The target was L-rhamnose mutarotase from Burkholderia orbicola.

Target sequence: METIAFRMHLHPGKRDEYRRRHDAIWPELADALRAAGISDYWIFLDDDTHHLFAVLKRPADHRIAQLAETDVMRRWWAYMADLMATGPDGRPVEKALEPMFHLE

Starting nanobody, numbered sequentially along the chain: QVQLQESGGGLVQAGGSLRLSCAASGSTDRINSMGWYRQAPGKEREFVAGITRSGSTDYADSVKGRFTISRDNDTVYLQMNSLKPEDTAVYYCAAEDKDSLRLAGGWDYWGQGTQVTVSS

Co-folded model of the target and the binder:
């Protein structure tokens, strides 16, 4: 299992709606995330900068690239696109973060 | 860097078969998943099939039961059986870098494509 982290960008004033939509995450999406190998998935907000920091665990044999092509994942991104910065295809803009320290 | 080269495209009658190959070169120890996409004229590029390093496979619903993806180290294959005119497209090979640290990043490496034409 490895831990990865990346940063996304919430639009100003969208924190409550972003949280509300995730509190009501679609069961089909949750199942797809787990099937791709994702576990311990956290998203944290720094409300001063509107940065969202995602942290998750995945096995070496994960299916995350395939997940990104599923209908449910693309529908979720389209559903969330009004709240956050996205690329031309509606996917969230993500900046990979480098691991700097891990204590067991 | 990783470079991907497709081969095996061509013209085939409906109901026929083709086998596509994609050879990876360069820093191939960085490759995790590999897959195939296709793009028909005037349509968006769509996922066809994917395979992990351990051999776990995924297929688009439109090709299940007709197409088989397989992998031998850094070469991926797509066996296409029972071809239909709607399978006509440019087929692209794609690969994921093992150090992709993003959820929505998609595939990191792409080939230039090979044409498949299925005549009725």
């Amino acid at each position: 299992m490895e831990t990865i982290a990346f940063r996304m960008h919430l639009h100003p004033g969208k924190r409550d709606e972003y949280r509300r939509r995730h509190d009501a995450i679609w069961p089909e999406l949750a199942d797809a995330l787990r099937a791709a190998g994702i576990s311990d998935y956290w998203i944290f907000l720094d409300d001063d900068t509107h940065h969202l920091f995602a942290v998750l665990k995945r096995p070496a044999d994960h299916r995350i690239a395939q997940l990104a092509e599923t209908d449910v994942m693309r529908r979720w991104w389209a559903y969330m696109a009004d709240l956050m910065a996205t690329g031309p295809d509606g996917r969230p803009v993500e900046k990979a973060l480098e691991p700097m320290f891990h204590l067991e | 860097q990783v470079q991907l080269q497709e081969s095996g495209g061509g013209l085939v009658q409906a109901g026929g078969s083709l086998r596509l190959s994609c050879a990876a070169s360069g820093s191939t120890d960085r490759i995790n998943s590999m897959g195939w996409y296709r793009q028909a004229p005037g349509k968006e590029r769509e996922f066809v099939a994917g395979i992990t390093r351990s051999g776990s496979t995924d297929y688009a619903d439109s090709v299940k039961g007709r197409f088989t993806i397989s992998r031998d180290n850094d070469t991926v294959y797509l066996q296409m059986n029972s071809l239909k005119p709607e399978d006509t497209a440019v087929y692209y090979c794609a690969a994921e870098d093992k150090d992709s640290l993003r959820l929505a990043g998609g595939w990191d490496y792409w080939g230039q494509g090979t044409q498949v034409t299925v005549s009725s």

All structures and binding outcomes here were computed, and none was measured.

## Mutant 1: S33N/D58L

The S33N/D58L mutant's predicted grip on the target was far looser than the starting design's, and no reliable complex emerged. Binder S33, in CDR1, had hydrogen-bonded to target Q66. Binder D58, in CDR2, had lain against Q66 and formed a salt bridge with target R63. Leucine cannot pair with a charge, which may have mattered, but the two mutations could not be judged separately.

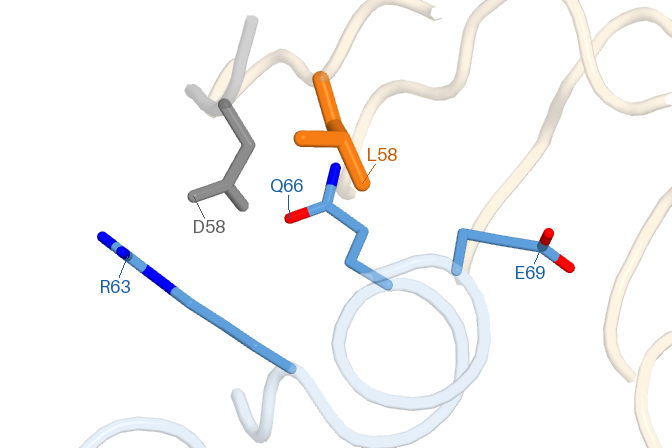
D58L near target R63, Q66 and E69, with the old side chain in gray, the new one in orange and target residues in blue. Only one of the repeated predictions is pictured each time, with dashes for its possible hydrogen bonds; the description keeps to bonds found in a majority of the models.

## Mutant 2: D58Y

Checked in silico, D58Y looked like a downgrade. The tyrosine rested against target R63 and Q66 but gave up the salt bridge. Elsewhere, the binder gained contacts with target D61 and Q66, while its hydrogen bonds from S33 to target Q66 and from Y37 to target E69 disappeared. Leaving R63 without an acidic partner was a plausible cost.

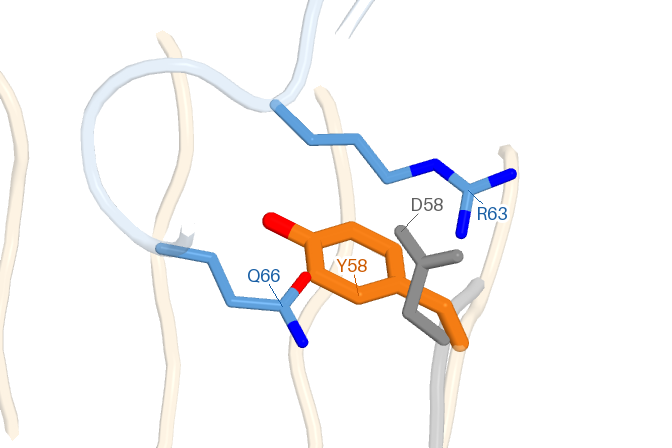
D58Y with target R63 and Q66, the old binder laid onto the new pose.

## Mutant 3: S54Y

With S54Y, predicted affinity fell steeply, and the binder could not be placed with confidence. Binder S54, in CDR2, had held target D61 through side-chain and backbone hydrogen bonds. A bulky ring probably could not reproduce that close polar fit.

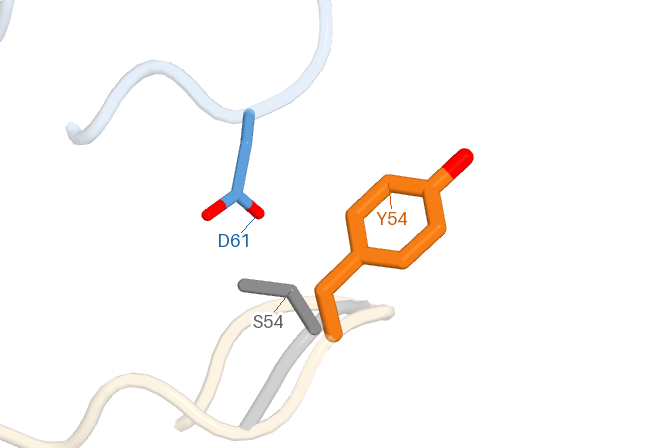
S54Y beside target D61, the mutant laid onto the earlier design's pose.

## Mutant 4: G50D

The G50D mutant's modelled grip was tighter than before, and it became the working design. Binder G50, in CDR2, had only grazed target Q66. The aspartate hydrogen-bonded to Q66 and formed a salt bridge with target R63, apparently putting negative charge where the arginine could use it. The gain came despite the loss of the same S33 and Y37 hydrogen bonds as in mutant 2.

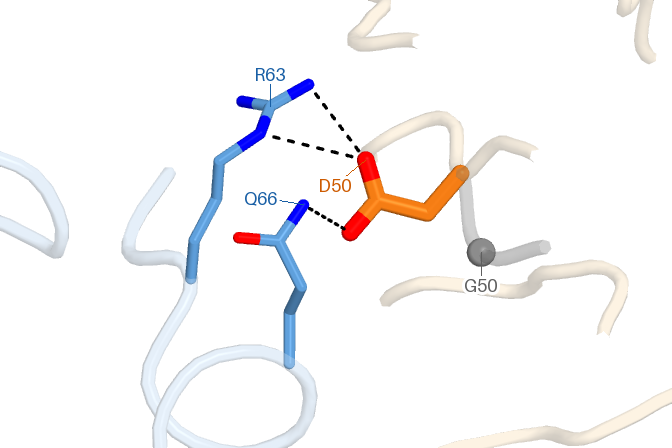
G50D with target R63 and Q66.

## Mutant 5: D58Y/E96L/R102T

In silico, D58Y/E96L/R102T looked like an upgrade, and all three mutations were carried forward. Binder position 58 traded a hydrogen bond to target Q66 for contact with R63. In CDR3, L96 kept the contact with target A65, a nonpolar residue better matched to leucine than to glutamate. Binder T102 stayed against target E94 and A96 and added a hydrogen bond to E94.

No single mutation could be credited. D58Y, unfavorable earlier, may have been tolerated because binder D50 now supplied the acidic partner for R63.

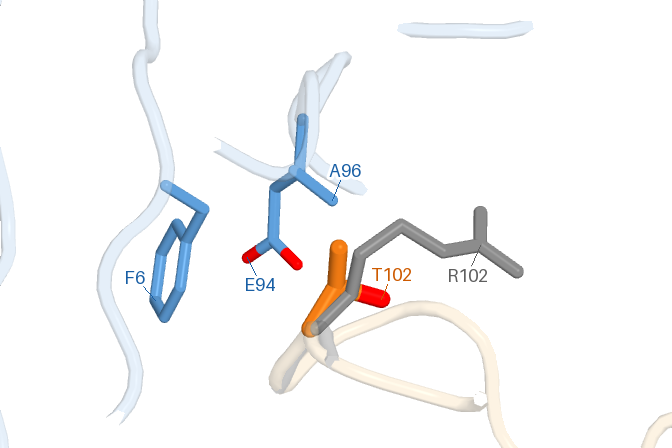
R102T with target F6, E94 and A96.

## Mutant 6: N32Y/L101A/T102R

Where N32Y/L101A/T102R was made, computed affinity slipped. In CDR1, Y32 turned a glancing contact with target A60 into packing and a hydrogen bond to its backbone. In CDR3, A101 met target I4, which the leucine had only brushed. Restoring arginine at binder position 102, however, removed the hydrogen bond to target E94. That loss may have outweighed the gains, though its effect was not isolated.

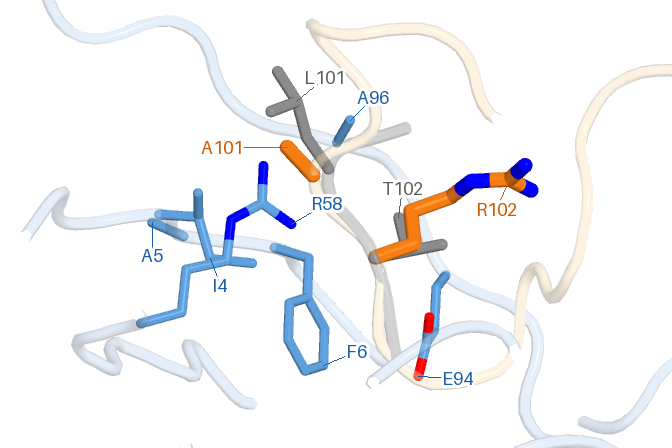
T102R and L101A with target I4, A5, F6, R58, E94 and A96.

## Mutant 7: L103I

The L103I mutant's predicted grip was tighter, and it became the new working design. The CDR3 leucine had touched target F6 and Y41. Isoleucine kept those contacts and the backbone hydrogen bond to target E94, and also reached I38, L56, I64 and W77. The two side chains are isomers, so shape was the likely explanation: branching nearer the backbone seemed to fit this hydrophobic pocket better. The gain came even though binder R45 moved near the like charge of target R74.

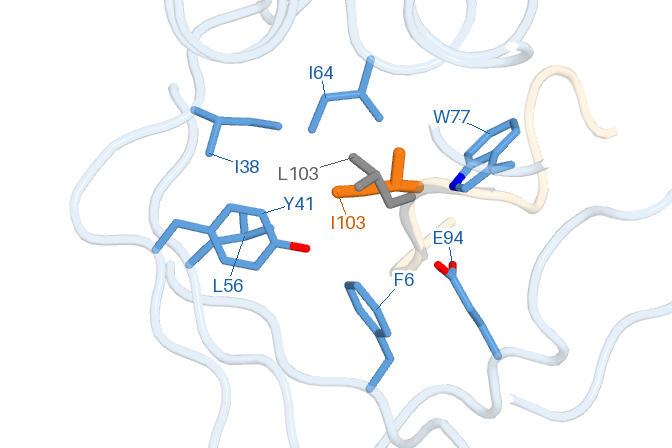
L103I among target F6, I38, Y41, L56, I64, W77 and E94.

## Mutant 8: N32M/A104W

Modelled, N32M/A104W looked like a severe downgrade. Binder M32 hardly met target A60, much like the asparagine before it. In CDR3, A104 had nestled against target W77, R91 and E94, whereas tryptophan extended to F6, I38 and I64, which binder I103 already contacted. Hydrogen bonds from binder T52 and S54 to target D61, and from S100 to target R58, were lost. The large ring may have shifted the binder, although it was not tested alone.

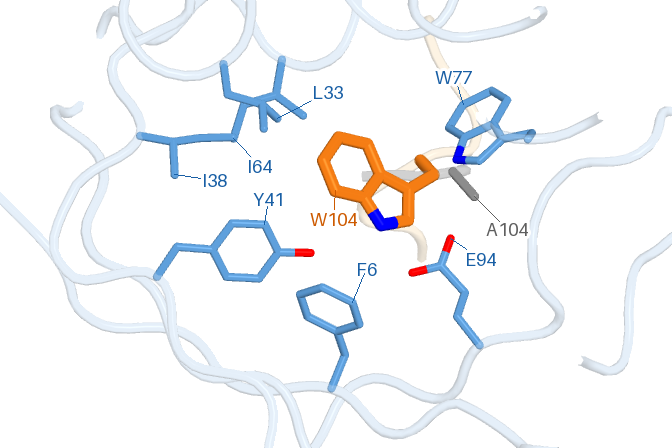
A104W among target F6, L33, I38, Y41, I64, W77 and E94.

## Mutant 9: I103T

With I103T, predicted affinity dropped sharply. Threonine branches like isoleucine but is shorter and polar, and it only skimmed the target pocket around I38, Y41, I64 and W77. The backbone hydrogen bond to target E94 also went. Branching alone was evidently insufficient, and the pocket seemed to need nonpolar volume too.

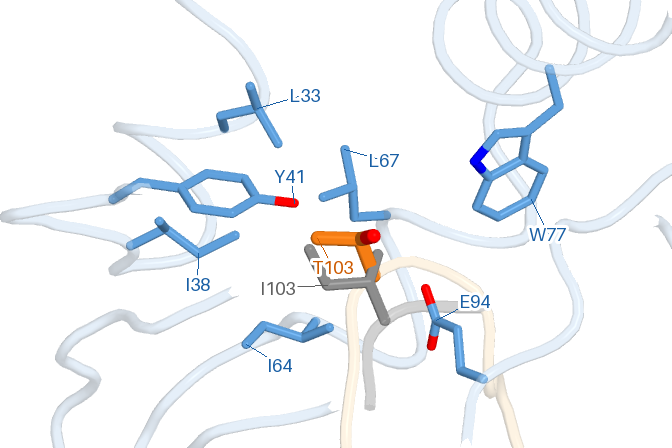
I103T with target L33, I38, Y41, I64, L67, W77 and E94.

## Mutant 10: D50H/L96R/W107F

The D50H/L96R/W107F mutant's computed grip was much looser, with no dependable binding arrangement. Histidine removed the acid paired with target R63, and arginine put a charge where binder L96 had met target A65. In CDR3, W107 had lain against target A65 and E69 and hydrogen-bonded to the A65 backbone, a bond that phenylalanine's ring cannot donate. Any of these changes could have contributed.

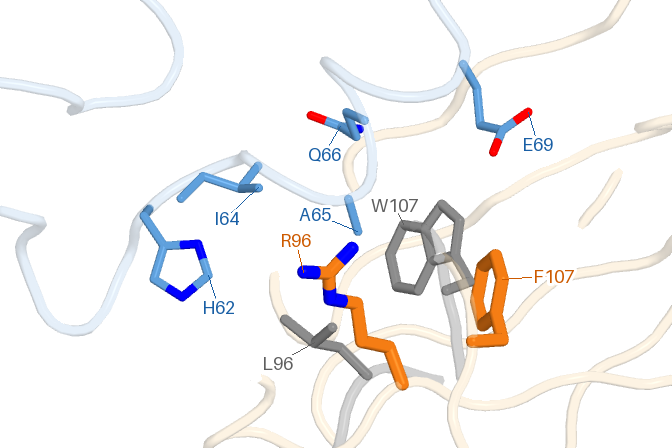
W107F and L96R near target H62, I64, A65, Q66 and E69.

## Mutant 11: T52R

Checked in silico, T52R looked like a large step down. Binder T52, in CDR2, had hydrogen-bonded to target D61. Arginine might seem a natural partner for that aspartate, but it touched D61 without forming a salt bridge and brought its positive charge close to target R63. Binder S54 also lost its backbone bond to D61. Repulsion and disrupted hydrogen bonding probably acted together.

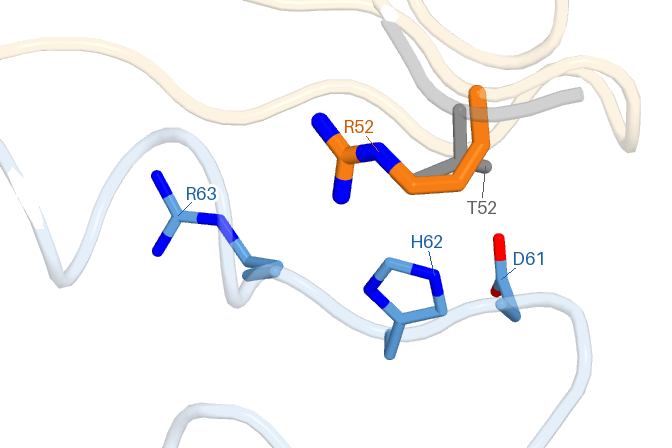
T52R with target D61, H62 and R63.

## Mutant 12: D50G/S54G/T102F

Where D50G/S54G/T102F was made, predicted affinity fell heavily, and no trustworthy complex was found. The glycines removed the side chains that bonded to target R63 and D61. Phenylalanine replaced binder T102, which had fitted against target F6, E94 and A96 and hydrogen-bonded to E94. With polar groups stripped from several sites at once, the cause could not be narrowed down.

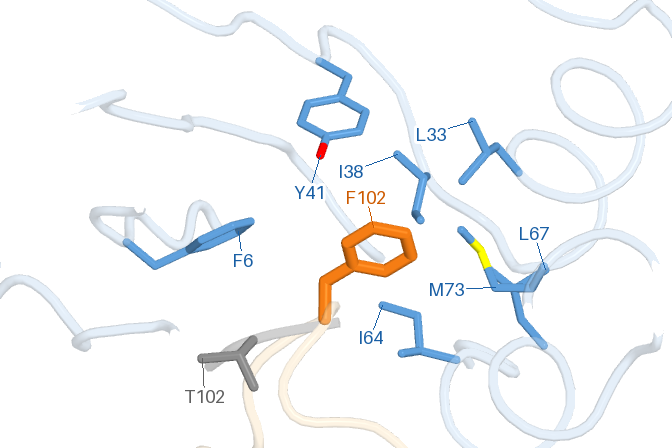
T102F near target F6, L33, I38, Y41, I64, L67 and M73.

## Mutant 13: L101P/I103L

The L101P/I103L mutant's modelled grip was looser than the working design's. Proline at binder position 101 kept contact with target A96 but lost I4. Leucine at 103 withdrew from target I38, L56, I64 and W77, leaving its original contacts. This reversal agreed with mutant 7, though the proline may have added its own cost.

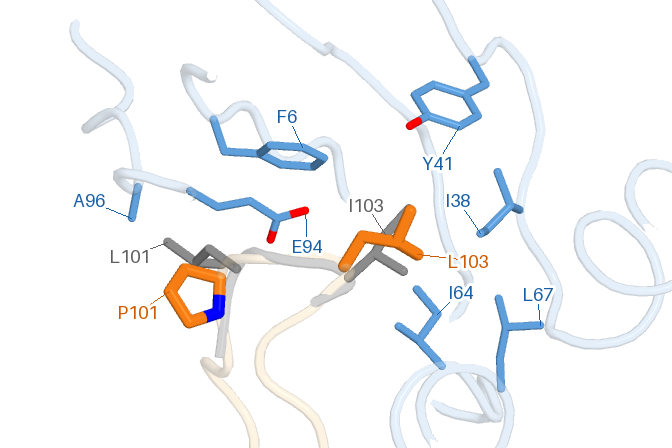
I103L and L101P with target F6, I38, Y41, I64, L67, E94 and A96.

## Mutant 14: G106W

In silico, G106W looked like a major downgrade and gave no convincing pose. Binder G106, in CDR3, had made only faint contact with target A65, A68 and R91. Faint contact need not mean spare room: the loop may have passed too close for a large side chain, or relied on backbone angles that favor glycine.

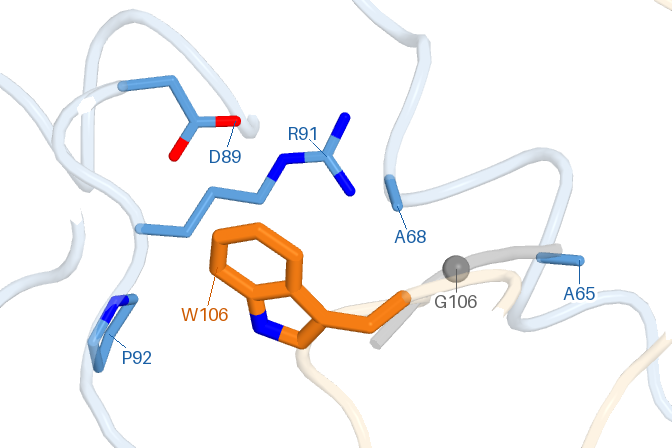
G106W near target A65, A68, D89, R91 and P92.

## Mutant 15: Y58H/G106Q

With Y58H/G106Q, computed affinity fell a long way, and the binder's placement was again uncertain. Histidine replaced the ring that had rested on target R63, while glutamine added a side chain near target A65, A68 and R91. The result fitted a need for glycine at binder position 106, but Y58H could also have been responsible.

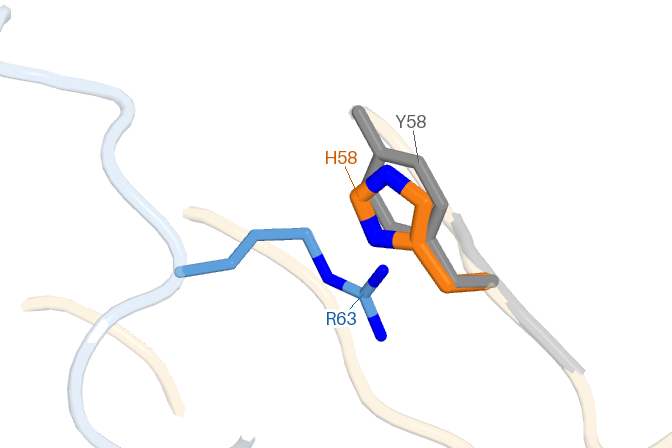
Y58H beside target R63, the mutant laid onto the earlier design's pose.

## Mutant 16: T52I/S54N

The T52I/S54N mutant's predicted grip was looser. Binder N54 preserved the serine's hydrogen bonding to target D61. Binder I52 touched D61 and R63 but lacked the hydroxyl with which threonine could bond to D61. Loss of that bond, also seen with T52R, was the likelier cost, although neither mutation was tested alone.

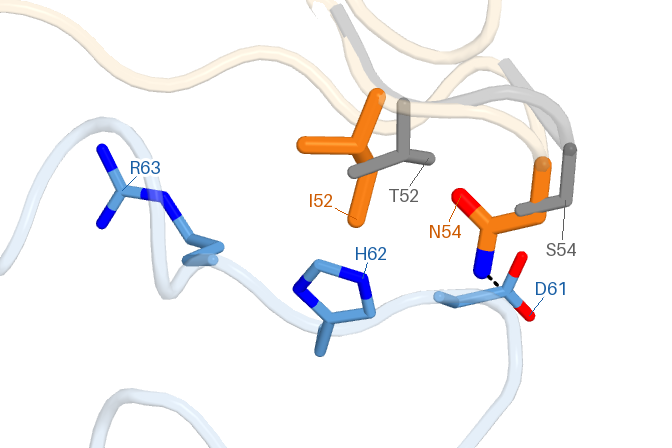
T52I and S54N with target D61, H62 and R63.

## Mutant 17: A104F

Modelled, A104F looked like a large downgrade. The ring reached target F6, M8 and P92, but the backbone hydrogen bond to target E94 was lost. Binder L101 also left target I4, and T102 left target F6 and A96. Together with mutant 8, this suggested that bulk at position 104 gained local contacts by unseating other parts of the binder.

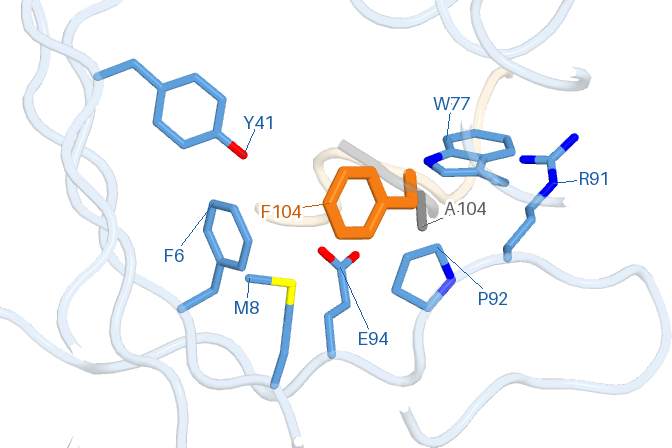
A104F among target F6, M8, Y41, W77, R91, P92 and E94.

## Mutant 18: Y58F/I103F

Where Y58F/I103F was made, predicted affinity declined. Binder F58 still lay against target R63. Binder F103 reached target L33, L67 and M73 but gave up Y41 and L56, and its CDR3 neighbors lost contacts with target F6, R91 and A96. The ring seemed to fit the pocket less well than isoleucine, though the missing hydroxyl at binder position 58 may also have mattered.

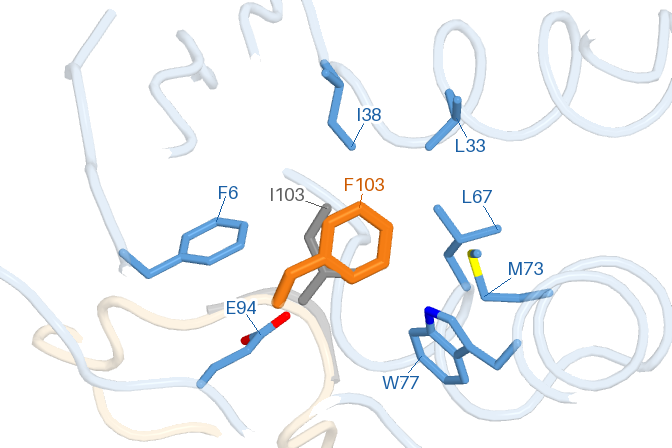
I103F among target F6, L33, I38, L67, M73, W77 and E94.

## Mutant 19: L101F/D108S

The L101F/D108S mutant's computed grip was tighter, and both mutations were kept. Binder F101 retained contact with target I4 but lost A96. At binder position 108, in CDR3, neither aspartate nor serine touched the target consistently. The contacts did not explain the gain, and neither mutation could be credited alone.

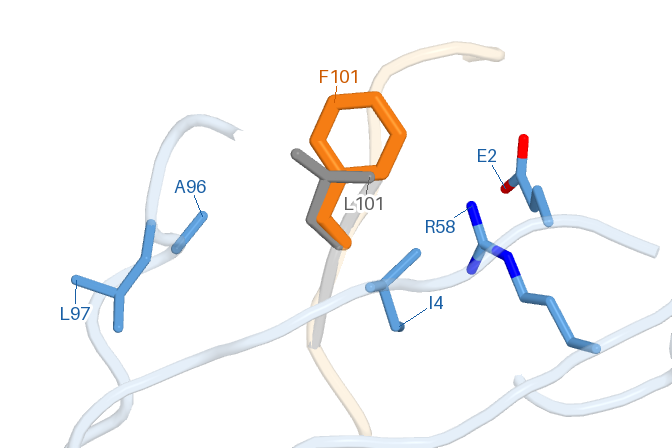
L101F with target E2, I4, R58, A96 and L97.

## What the predictions favored

The best design overall was mutant 19, carrying G50D/D58Y/E96L/L101F/R102T/L103I/D108S. It had a confidently modelled interface and was predicted to bind far better than the starting nanobody.

Final sequence: QVQLQESGGGLVQAGGSLRLSCAASGSTDRINSMGWYRQAPGKEREFVADITRSGSTYYADSVKGRFTISRDNDTVYLQMNSLKPEDTAVYYCAALDKDSFTIAGGWSYWGQGTQVTVSS

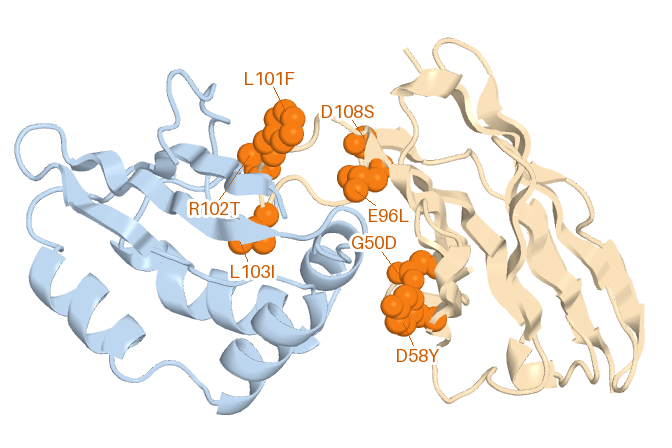
The final complex, with the target in pale blue, the binder in pale orange and side chains that differ from the start as orange spheres.

In CDR3, the predictions favored isoleucine at binder position 103, filling the target pocket formed by F6, I38, Y41, L56, I64 and W77. Beside it, a small A104 allowed backbone hydrogen bonds to target R91 and E94. The best design also had threonine at 102 against target E94, and nonpolar F101, L96 and W107 against target I4 and A65, though these were tested only in combinations.

In CDR2, the predictions favored an acid at binder position 50 to pair with target R63, and small hydrogen-bonding side chains at 52 and 54 for target D61. Tyrosine at binder position 58 appeared acceptable once D50 was present.

The changes to avoid, by the same predictions, were large rings at binder positions 54, 104 and 106, a short polar residue at 103, and positive charge at 52, close to target R63.